Biochemist: The target is a putative nucleic acid-binding protein with a PIN domain, from Chromatiaceae: MPDCRVVNASPLITLAKVGQLGLLEEPGFALIIPDPVAREVLRWPAEDPARKALSAGWGGTPVPVAPDVDIMEWGLGPGESGVLTLARSRQCVAVIDDGAARAAAVALGVRLTGTLGLVLRAARLGRIASAAEILEQLIDVGLRLNNDVVRDALAQVTGESWPRR

The starting nanobody, numbered sequentially, is: QVQLQESGGGLVQSGGSLRLSCAASRNISSIDVMGWYRQAPGNQRELVASISDDDSAAYVDSVKGRFTISRDIAENTVYLQMNSLNPEDTAVYYCKGNIFNEFSNREYWGKGTQVTVSS

The two are predicted to dock like this:
């Protein structure tokens, strides 16, 4: 039975900026882009790599979603509410980086990962040479990461130092 | 392995305040999400509030505006400030920690602390 991931806008935007959208194309995972997430990405400048990718059809047809009422009560944006609604109803992994949305995912019992988790997994599977190198690039383009979380995760998964050197 | 220990529960009159503490046996700065749950007699354990590693917080609607979750990394402790308490807040309150990576999805629970709100 294939697993599935429902992705929020932030992972799409930041991964695209470093040329790593392929991390979301892992065999064995169906990728789901909620319609409100796609709309958010398509509001970015025309030159934005995520916008260009989605406009060209990357990731398939966005999935319509009406957010569940209880999820709307968490005060999240429409993209995040759509992600959590679909991830819960379809029992998929939510791919989210925002702290409030991650706290809500835990509260709702939704499995979650983030951009960090995708990079770490790719490095362990040999799909990228260095998780730390990619994480530095992601931070440079605006991904916010907790250094203590990154340090512990890198040590556990790849053995790499953080910060690098 | 993370050990969590709650304190600060007790008996309080309606309208009163309490501050719960949850001390962790390891650095809370590396725990992805921490939270407070409660269980009244005969009910399922339910979320009250959660806080992520960037201090973003989420609350169930019934406690918004009355409860505040926070962390003190130097003290390795998570707090729940509970104001404007009412008898429906009476429950055992549990601290929970989650560590997420794709190789393990671990959760840790405290033993709980009783909060009783009298009318």
């Amino acid at each position: 039975m294939p697993d599935c991931r429902v992705v929020n806008a932030s992972p799409l935007i930041t991964l695209a900026k470093v040329g790593q959208l392929g991390l979301l194309e892992e065999p064995g995972f169906a990728l789901i882009i909620p319609d409100p997430v796609a709309r958010e990405v398509l509001r970015w400048p025309a030159e934005d790599p995520a916008r260009k990718a989605l406009s060209a059809g990357w990731g398939g047809t966005p999935v319509p979603v009406a957010p569940d009422v209880d999820i709307m009560e968490w005060g999240l944006g429409p993209g995040e509410s759509g992600v959590l609604t679909l991830a819960r109803s379809r029992q998929c992994v939510a791919v989210i980086d925002d702290g409030a949305a991650r706290a809500a995912a835990v509260a709702l019992g939704v499995r979650l990962t983030g951009t960090l988790g995708l990079v770490l997994r790719a490095a362990r599977l040999g799909r990228i040479a260095s998780a730390a190198e990619i994480l530095e690039q992601l931070i440079d383009v605006g991904l916010r990461l907790n250094n203590d979380v990154v340090r512990d995760a890198l040590a556990q998964v790849t053995g790499e130092s953080w910060p690098r050197r | 392995q993370v050990q969590l220990q709650e304190s600060g529960g007790g008996l309080v009159q309606s309208g009163g305040s309490l501050r719960l503490s949850c001390a962790a046996s390891r650095n809370i700065s590396s725990i992805d999400v921490m939270g407070w749950y409660r269980q009244a007699p005969g009910n399922q354990r339910e979320l009250v509030a959660s806080i992520s590693d960037d201090d973003s917080a989420a609350y169930v609607d019934s406690v918004k505006g009355r409860f505040t979750i926070s962390r003190d990394i130097a003290e390795n402790t998570v707090y729940l400030q509970m104001n404007s308490l009412n008898p429906e807040d009476t429950a055992v309150y549990y601290c929970k920690g989650n560590i997420f990576n794709e190789f393990s999805n671990r959760e840790y629970w405290g033993k709980g602390t009783q909060v009783t709100v009298s009318s």

Structural biologist: All the structures and effects here are model predictions, untested by experiment.

Biochemist: What does F103E in CDR3 do?

Structural biologist: The prediction is essentially unchanged. Phe103 lies against the target's Arg121, Arg124 and Val157, while glutamate keeps only Arg121, adding a salt bridge. Charge pairing may offset the lost packing. We keep the starting design as the template.

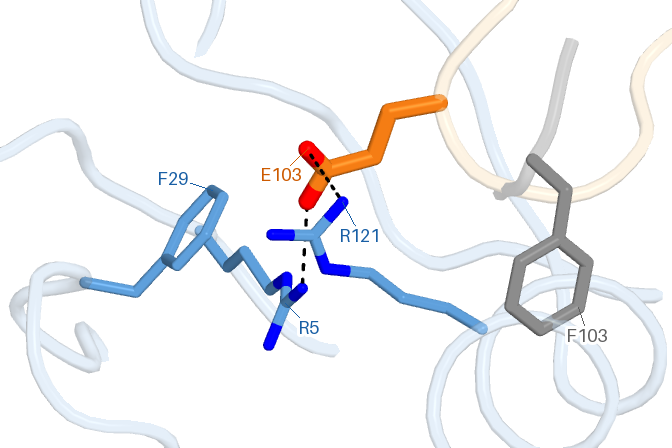
F103E (old side chain gray, new orange) with target Arg5, Phe29 and Arg121 (blue). Only one of the repeated predictions is pictured each time, with dashes for its possible hydrogen bonds; the description keeps to bonds found in a majority of the models.

Biochemist: And F103E together with its neighbors N101Y and E102L?

Structural biologist: That mutant comes out ahead in the prediction and becomes the template. Tyr101 keeps asparagine's hydrogen bond to target Gln156 and adds packing against Leu120, Ala153 and Val157. Leu102 gives up a salt bridge to target Arg121 but also reaches Leu120 and Val157, while Glu103 pairs with Arg5 and Arg121. Covering this hydrophobic patch probably helps, though no single swap can take the credit.

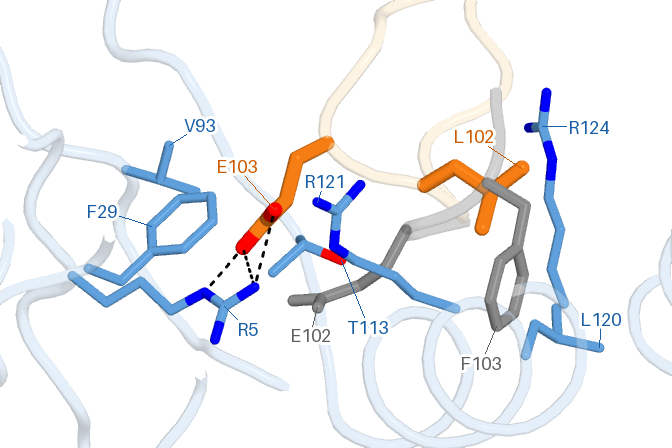
F103E and E102L with target Arg5, Leu120, Arg121 and Arg124.

Biochemist: What about N27L and S29D in CDR1?

Structural biologist: The predicted effect is negative, and no reliable pose emerges. In the template, Asn27 grazes target Asp148 and Ser29 hydrogen-bonds to it. An aspartate at 29 could repel it, but that is conjecture.

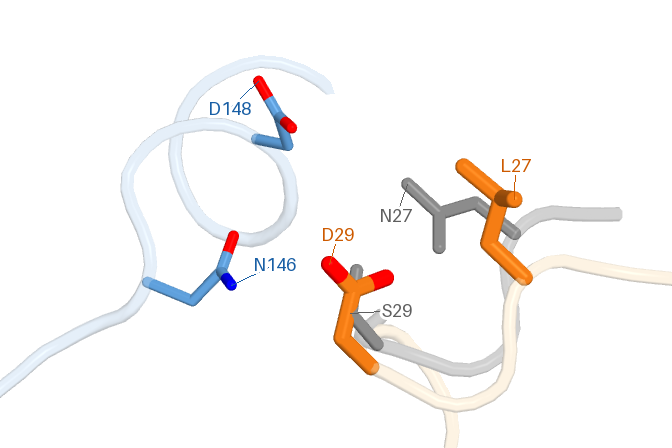
S29D and N27L with target Asn146 and Asp148.

Biochemist: S52R in CDR2, with Y101T and L102E?

Structural biologist: The calculation strongly disfavors it and cannot place the binder with confidence. Ser52 sits against target Gly99, where arginine may not fit, and the other swaps remove large side chains from the hydrophobic patch. Any of them could be responsible.

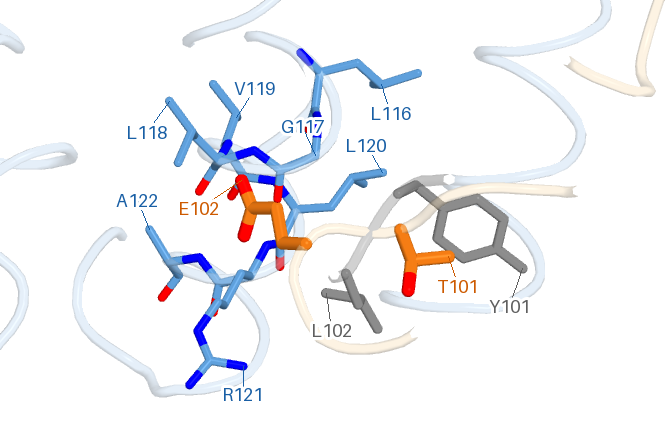
L102E and Y101T, overlaid on the template's pose, with target Leu116, Leu120 and Arg121.

Biochemist: S50L, in CDR2?

Structural biologist: It is predicted to strengthen binding greatly, so it carries forward. Serine hydrogen-bonds to the backbone of target Ala103; leucine instead nestles against Ala103, Val106 and Ala107, a nonpolar helix face that seems to reward a greasy partner. The binder's Val33 and Asn98 also gain contacts there, although its Glu103 loses the Arg121 bridge.

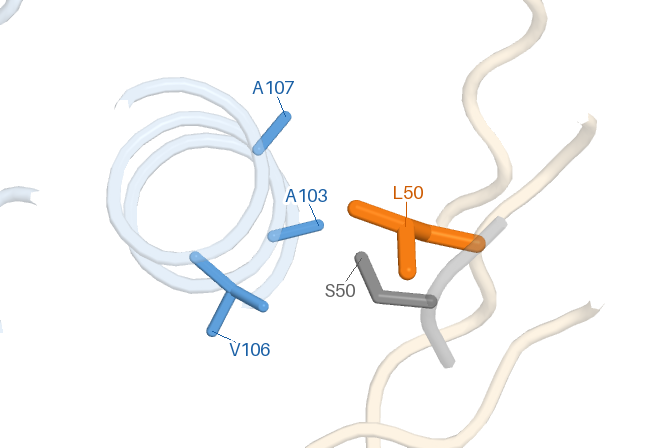
S50L with target Ala103, Val106 and Ala107.

Biochemist: How about D32N in CDR1, with S56D and A58V in CDR2?

Structural biologist: The predicted effect is neutral, so the template stays. Asn32 forfeits a salt bridge to target Arg102. Asp56 gains a hydrogen bond to the target's Ala100 backbone but approaches the like-charged Asp98. Val58 extends alanine's contact with target Trp74 to Ala103. Gains and losses may cancel.

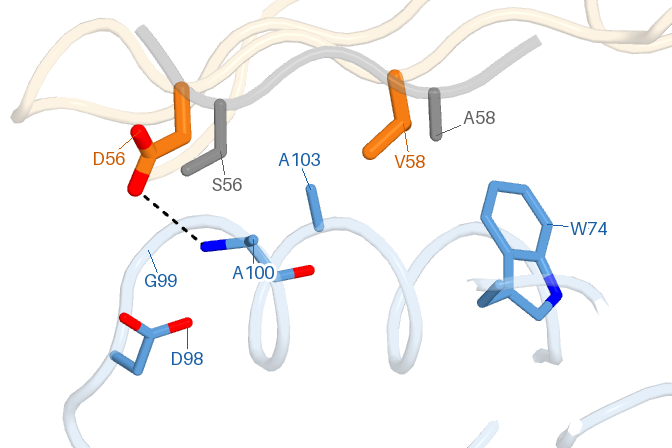
S56D and A58V with target Trp74, Asp98, Ala100 and Ala103.

Biochemist: What if Y101N and E103F restore those starting residues?

Structural biologist: The mutant underperforms badly in silico. Position 101 shifts from target Ala153 to Leu116, and 103 trades its salt bridge with target Arg5 for packing on Arg121 and Arg124. Losing either the ring or the charge could matter.

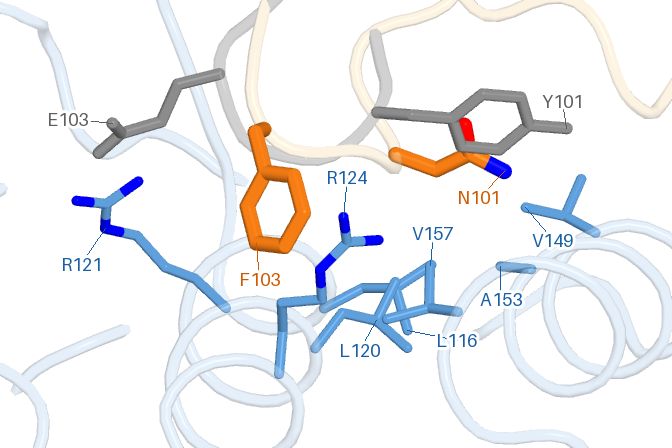
E103F and Y101N with target Leu116, Arg121, Arg124 and Ala153.

Biochemist: S29I and S30D in CDR1, plus F100M in CDR3?

Structural biologist: That falls far behind in the prediction. Ile29 leans on target Asn146, which serine only brushes, and Met100 touches target Val106 and Leu112 just as phenylalanine does. Asp30 brings a negative charge near target Asp148, but these modest changes don't clearly explain the drop.

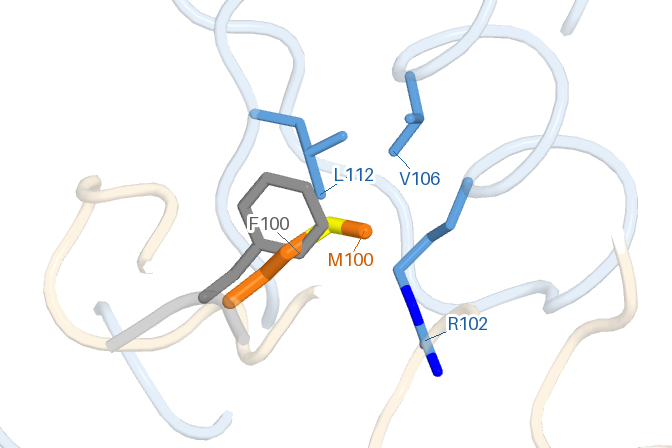
F100M with target Arg102, Val106 and Leu112.

Biochemist: And E103I alone?

Structural biologist: It is predicted to weaken binding. Glutamate pairs with target Arg5 and rests on Val93 and Thr113; isoleucine merely skims Arg121 and Arg124. Among these arginines, an acid seems more useful than a branched hydrocarbon.

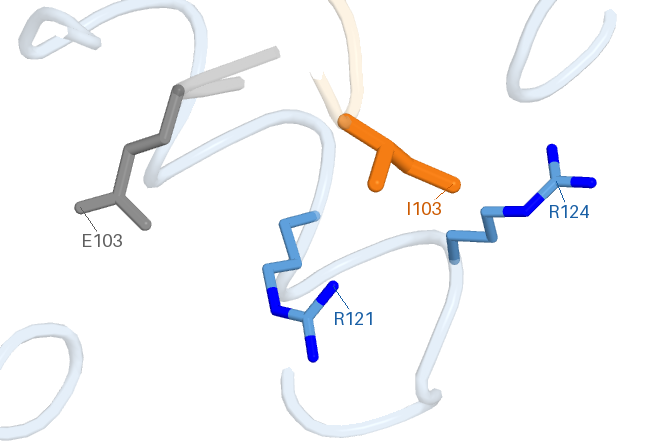
E103I with target Arg121 and Arg124.

Biochemist: What does D32E do in CDR1?

Structural biologist: The calculation favors it, making it the new template. Glutamate keeps the salt bridge to target Arg102 and, being one carbon longer, also reaches Val149. The binder's Ser29, Ser30 and Asp53 gain contacts with target Asp148, Asp152 and Asn146 respectively, suggesting that the loops settle more closely.

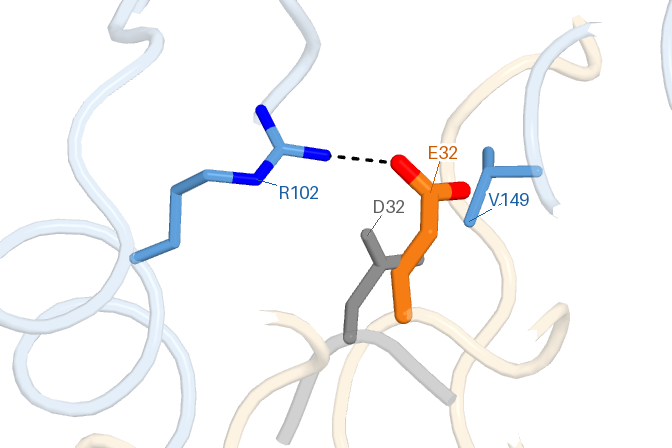
D32E with target Arg102 and Val149.

Biochemist: S29L in CDR1, with D54Q and S56I in CDR2?

Structural biologist: The predicted effect is strongly negative. Leu29 cannot make serine's hydrogen bond to target Asp148, and Ile56 keeps target Ala100 but loses Gly99. Gln54 removes a like-charge encounter with target Asp98 and hydrogen-bonds to the Gly99 backbone, apparently without compensating. The binder also loses contacts with target Asn146 and Val149.

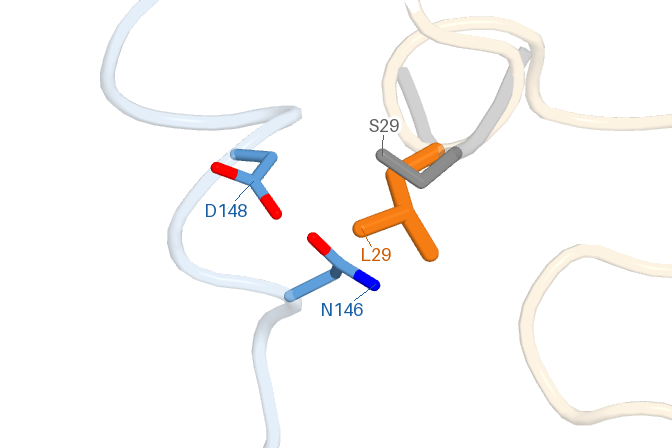
S29L with target Asn146 and Asp148.

Biochemist: A57T, in CDR2?

Structural biologist: It comes out level in the prediction and isn't kept. Neither alanine nor threonine touches the target consistently.

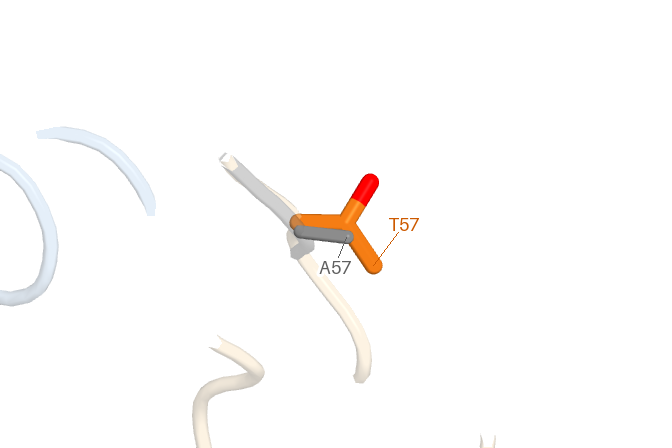
A57T, with no target residue close enough to draw.

Biochemist: What happens on reverting with L50S?

Structural biologist: The mutant underperforms in silico. Serine hardly reaches target Ala103, whereas leucine covers Ala103, Val106 and Ala107. That supports the value of nonpolar packing here.

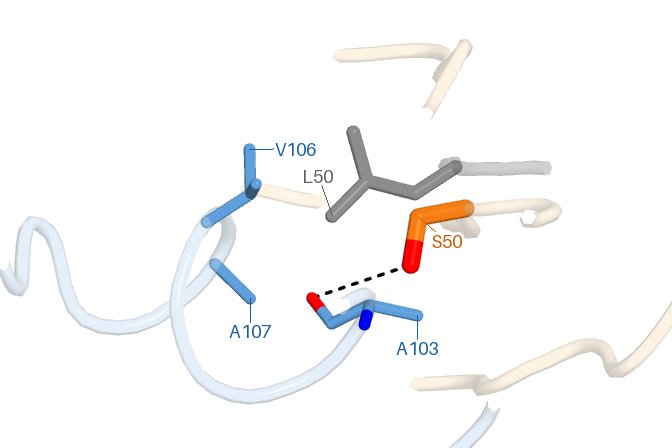
L50S with target Ala103, Val106 and Ala107.

Biochemist: S104R, in CDR3?

Structural biologist: The calculation is indifferent, and the template stands. Like serine, the arginine finds no lasting partner on the target.

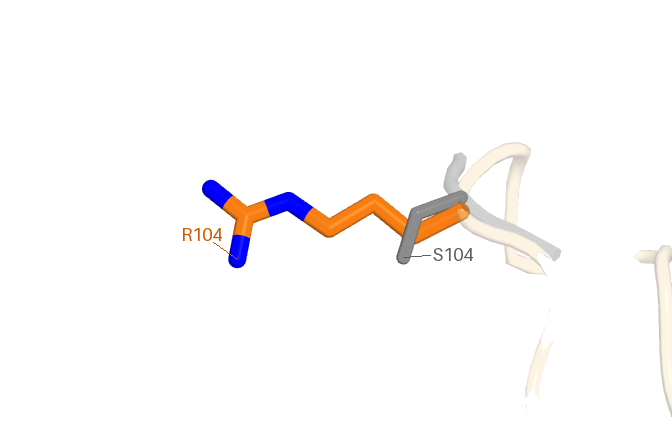
S104R, with no target residue in range.

Biochemist: And S52D in CDR2?

Structural biologist: It is predicted to weaken binding sharply. Serine fits against target Gly99, but aspartate makes only glancing contact, and the binder's Ser56 loses target Ala100. This spot probably wants something small and uncharged.

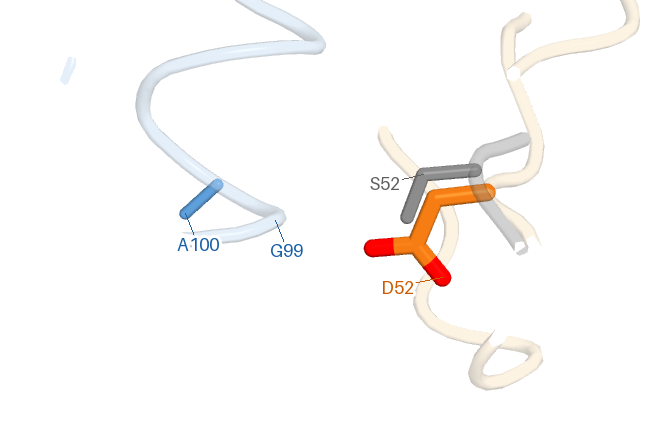
S52D with target Gly99 and Ala100.

Biochemist: What about A57T paired with R106P in CDR3?

Structural biologist: The pair outperforms the template in silico and replaces it. Neither position has a steady target contact before or after, so contacts don't explain this. Since A57T alone is neutral, the proline or the combination seems responsible, perhaps by stiffening CDR3.

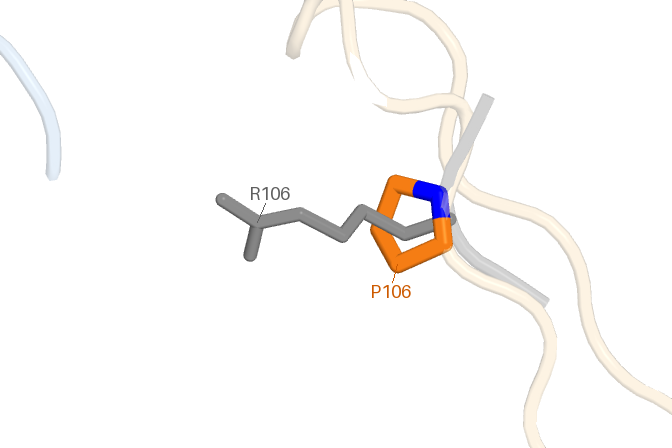
R106P, with no target residue near enough to show.

Biochemist: R26K in CDR1, S56T in CDR2 and Y101N in CDR3?

Structural biologist: That mutant is heavily disfavored by the calculation. Lys26 preserves the salt bridge to target Asp152, and Thr56 still touches target Ala100. Asn101 keeps target Leu116 and finds backbone hydrogen bonds to Gly114 and Gly117, but loses tyrosine's contacts with Leu120, Val149, Ala153 and Gln156. Losing the ring is the likeliest cause, though it is never tried alone.

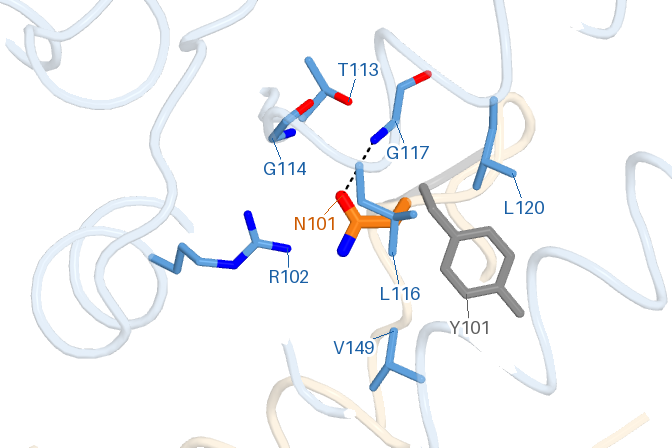
Y101N with target Gly114, Leu116, Gly117, Leu120 and Val149.

Biochemist: Which design is best overall?

Structural biologist: The one carrying D32E, S50L, A57T, N101Y, E102L, F103E and R106P. It comes out far ahead of the start, with a confidently predicted interface: QVQLQESGGGLVQSGGSLRLSCAASRNISSIEVMGWYRQAPGNQRELVALISDDDSTAYVDSVKGRFTISRDIAENTVYLQMNSLNPEDTAVYYCKGNIFYLESNPEYWGKGTQVTVSS

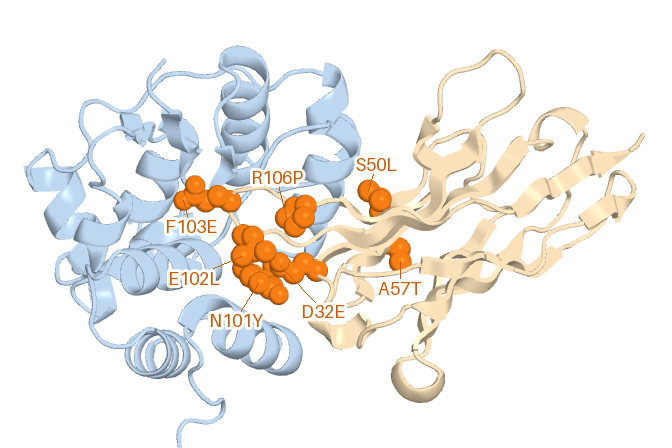
The final complex, with target pale blue, binder pale orange and changed side chains as orange spheres.

Biochemist: So what does this target want from a binder?

Structural biologist: The predictions favor covering two nonpolar patches. Binder Leu50 lies on the target's Ala103, Val106 and Ala107, with binder Phe100 sharing Val106. Binder Tyr101 covers the target's Leu116, Leu120, Val149 and Ala153 and hydrogen-bonds to Gln156, which binder Leu102 also touches.

Around those patches, they favor complementary charge: binder Glu32 for target Arg102, binder Glu103 for the Arg5 and Arg121 region, and a basic residue at binder position 26 for target Asp152. Serines suit binder positions 29 and 30, facing the target's aspartates, and 52, against its Gly99. Proline at binder position 106 may help indirectly.

They disfavor serine at binder position 50, aspartate at 52 and isoleucine at 103. Shrinking Tyr101 or replacing Ser29 also looks risky, though that evidence comes only from combined swaps.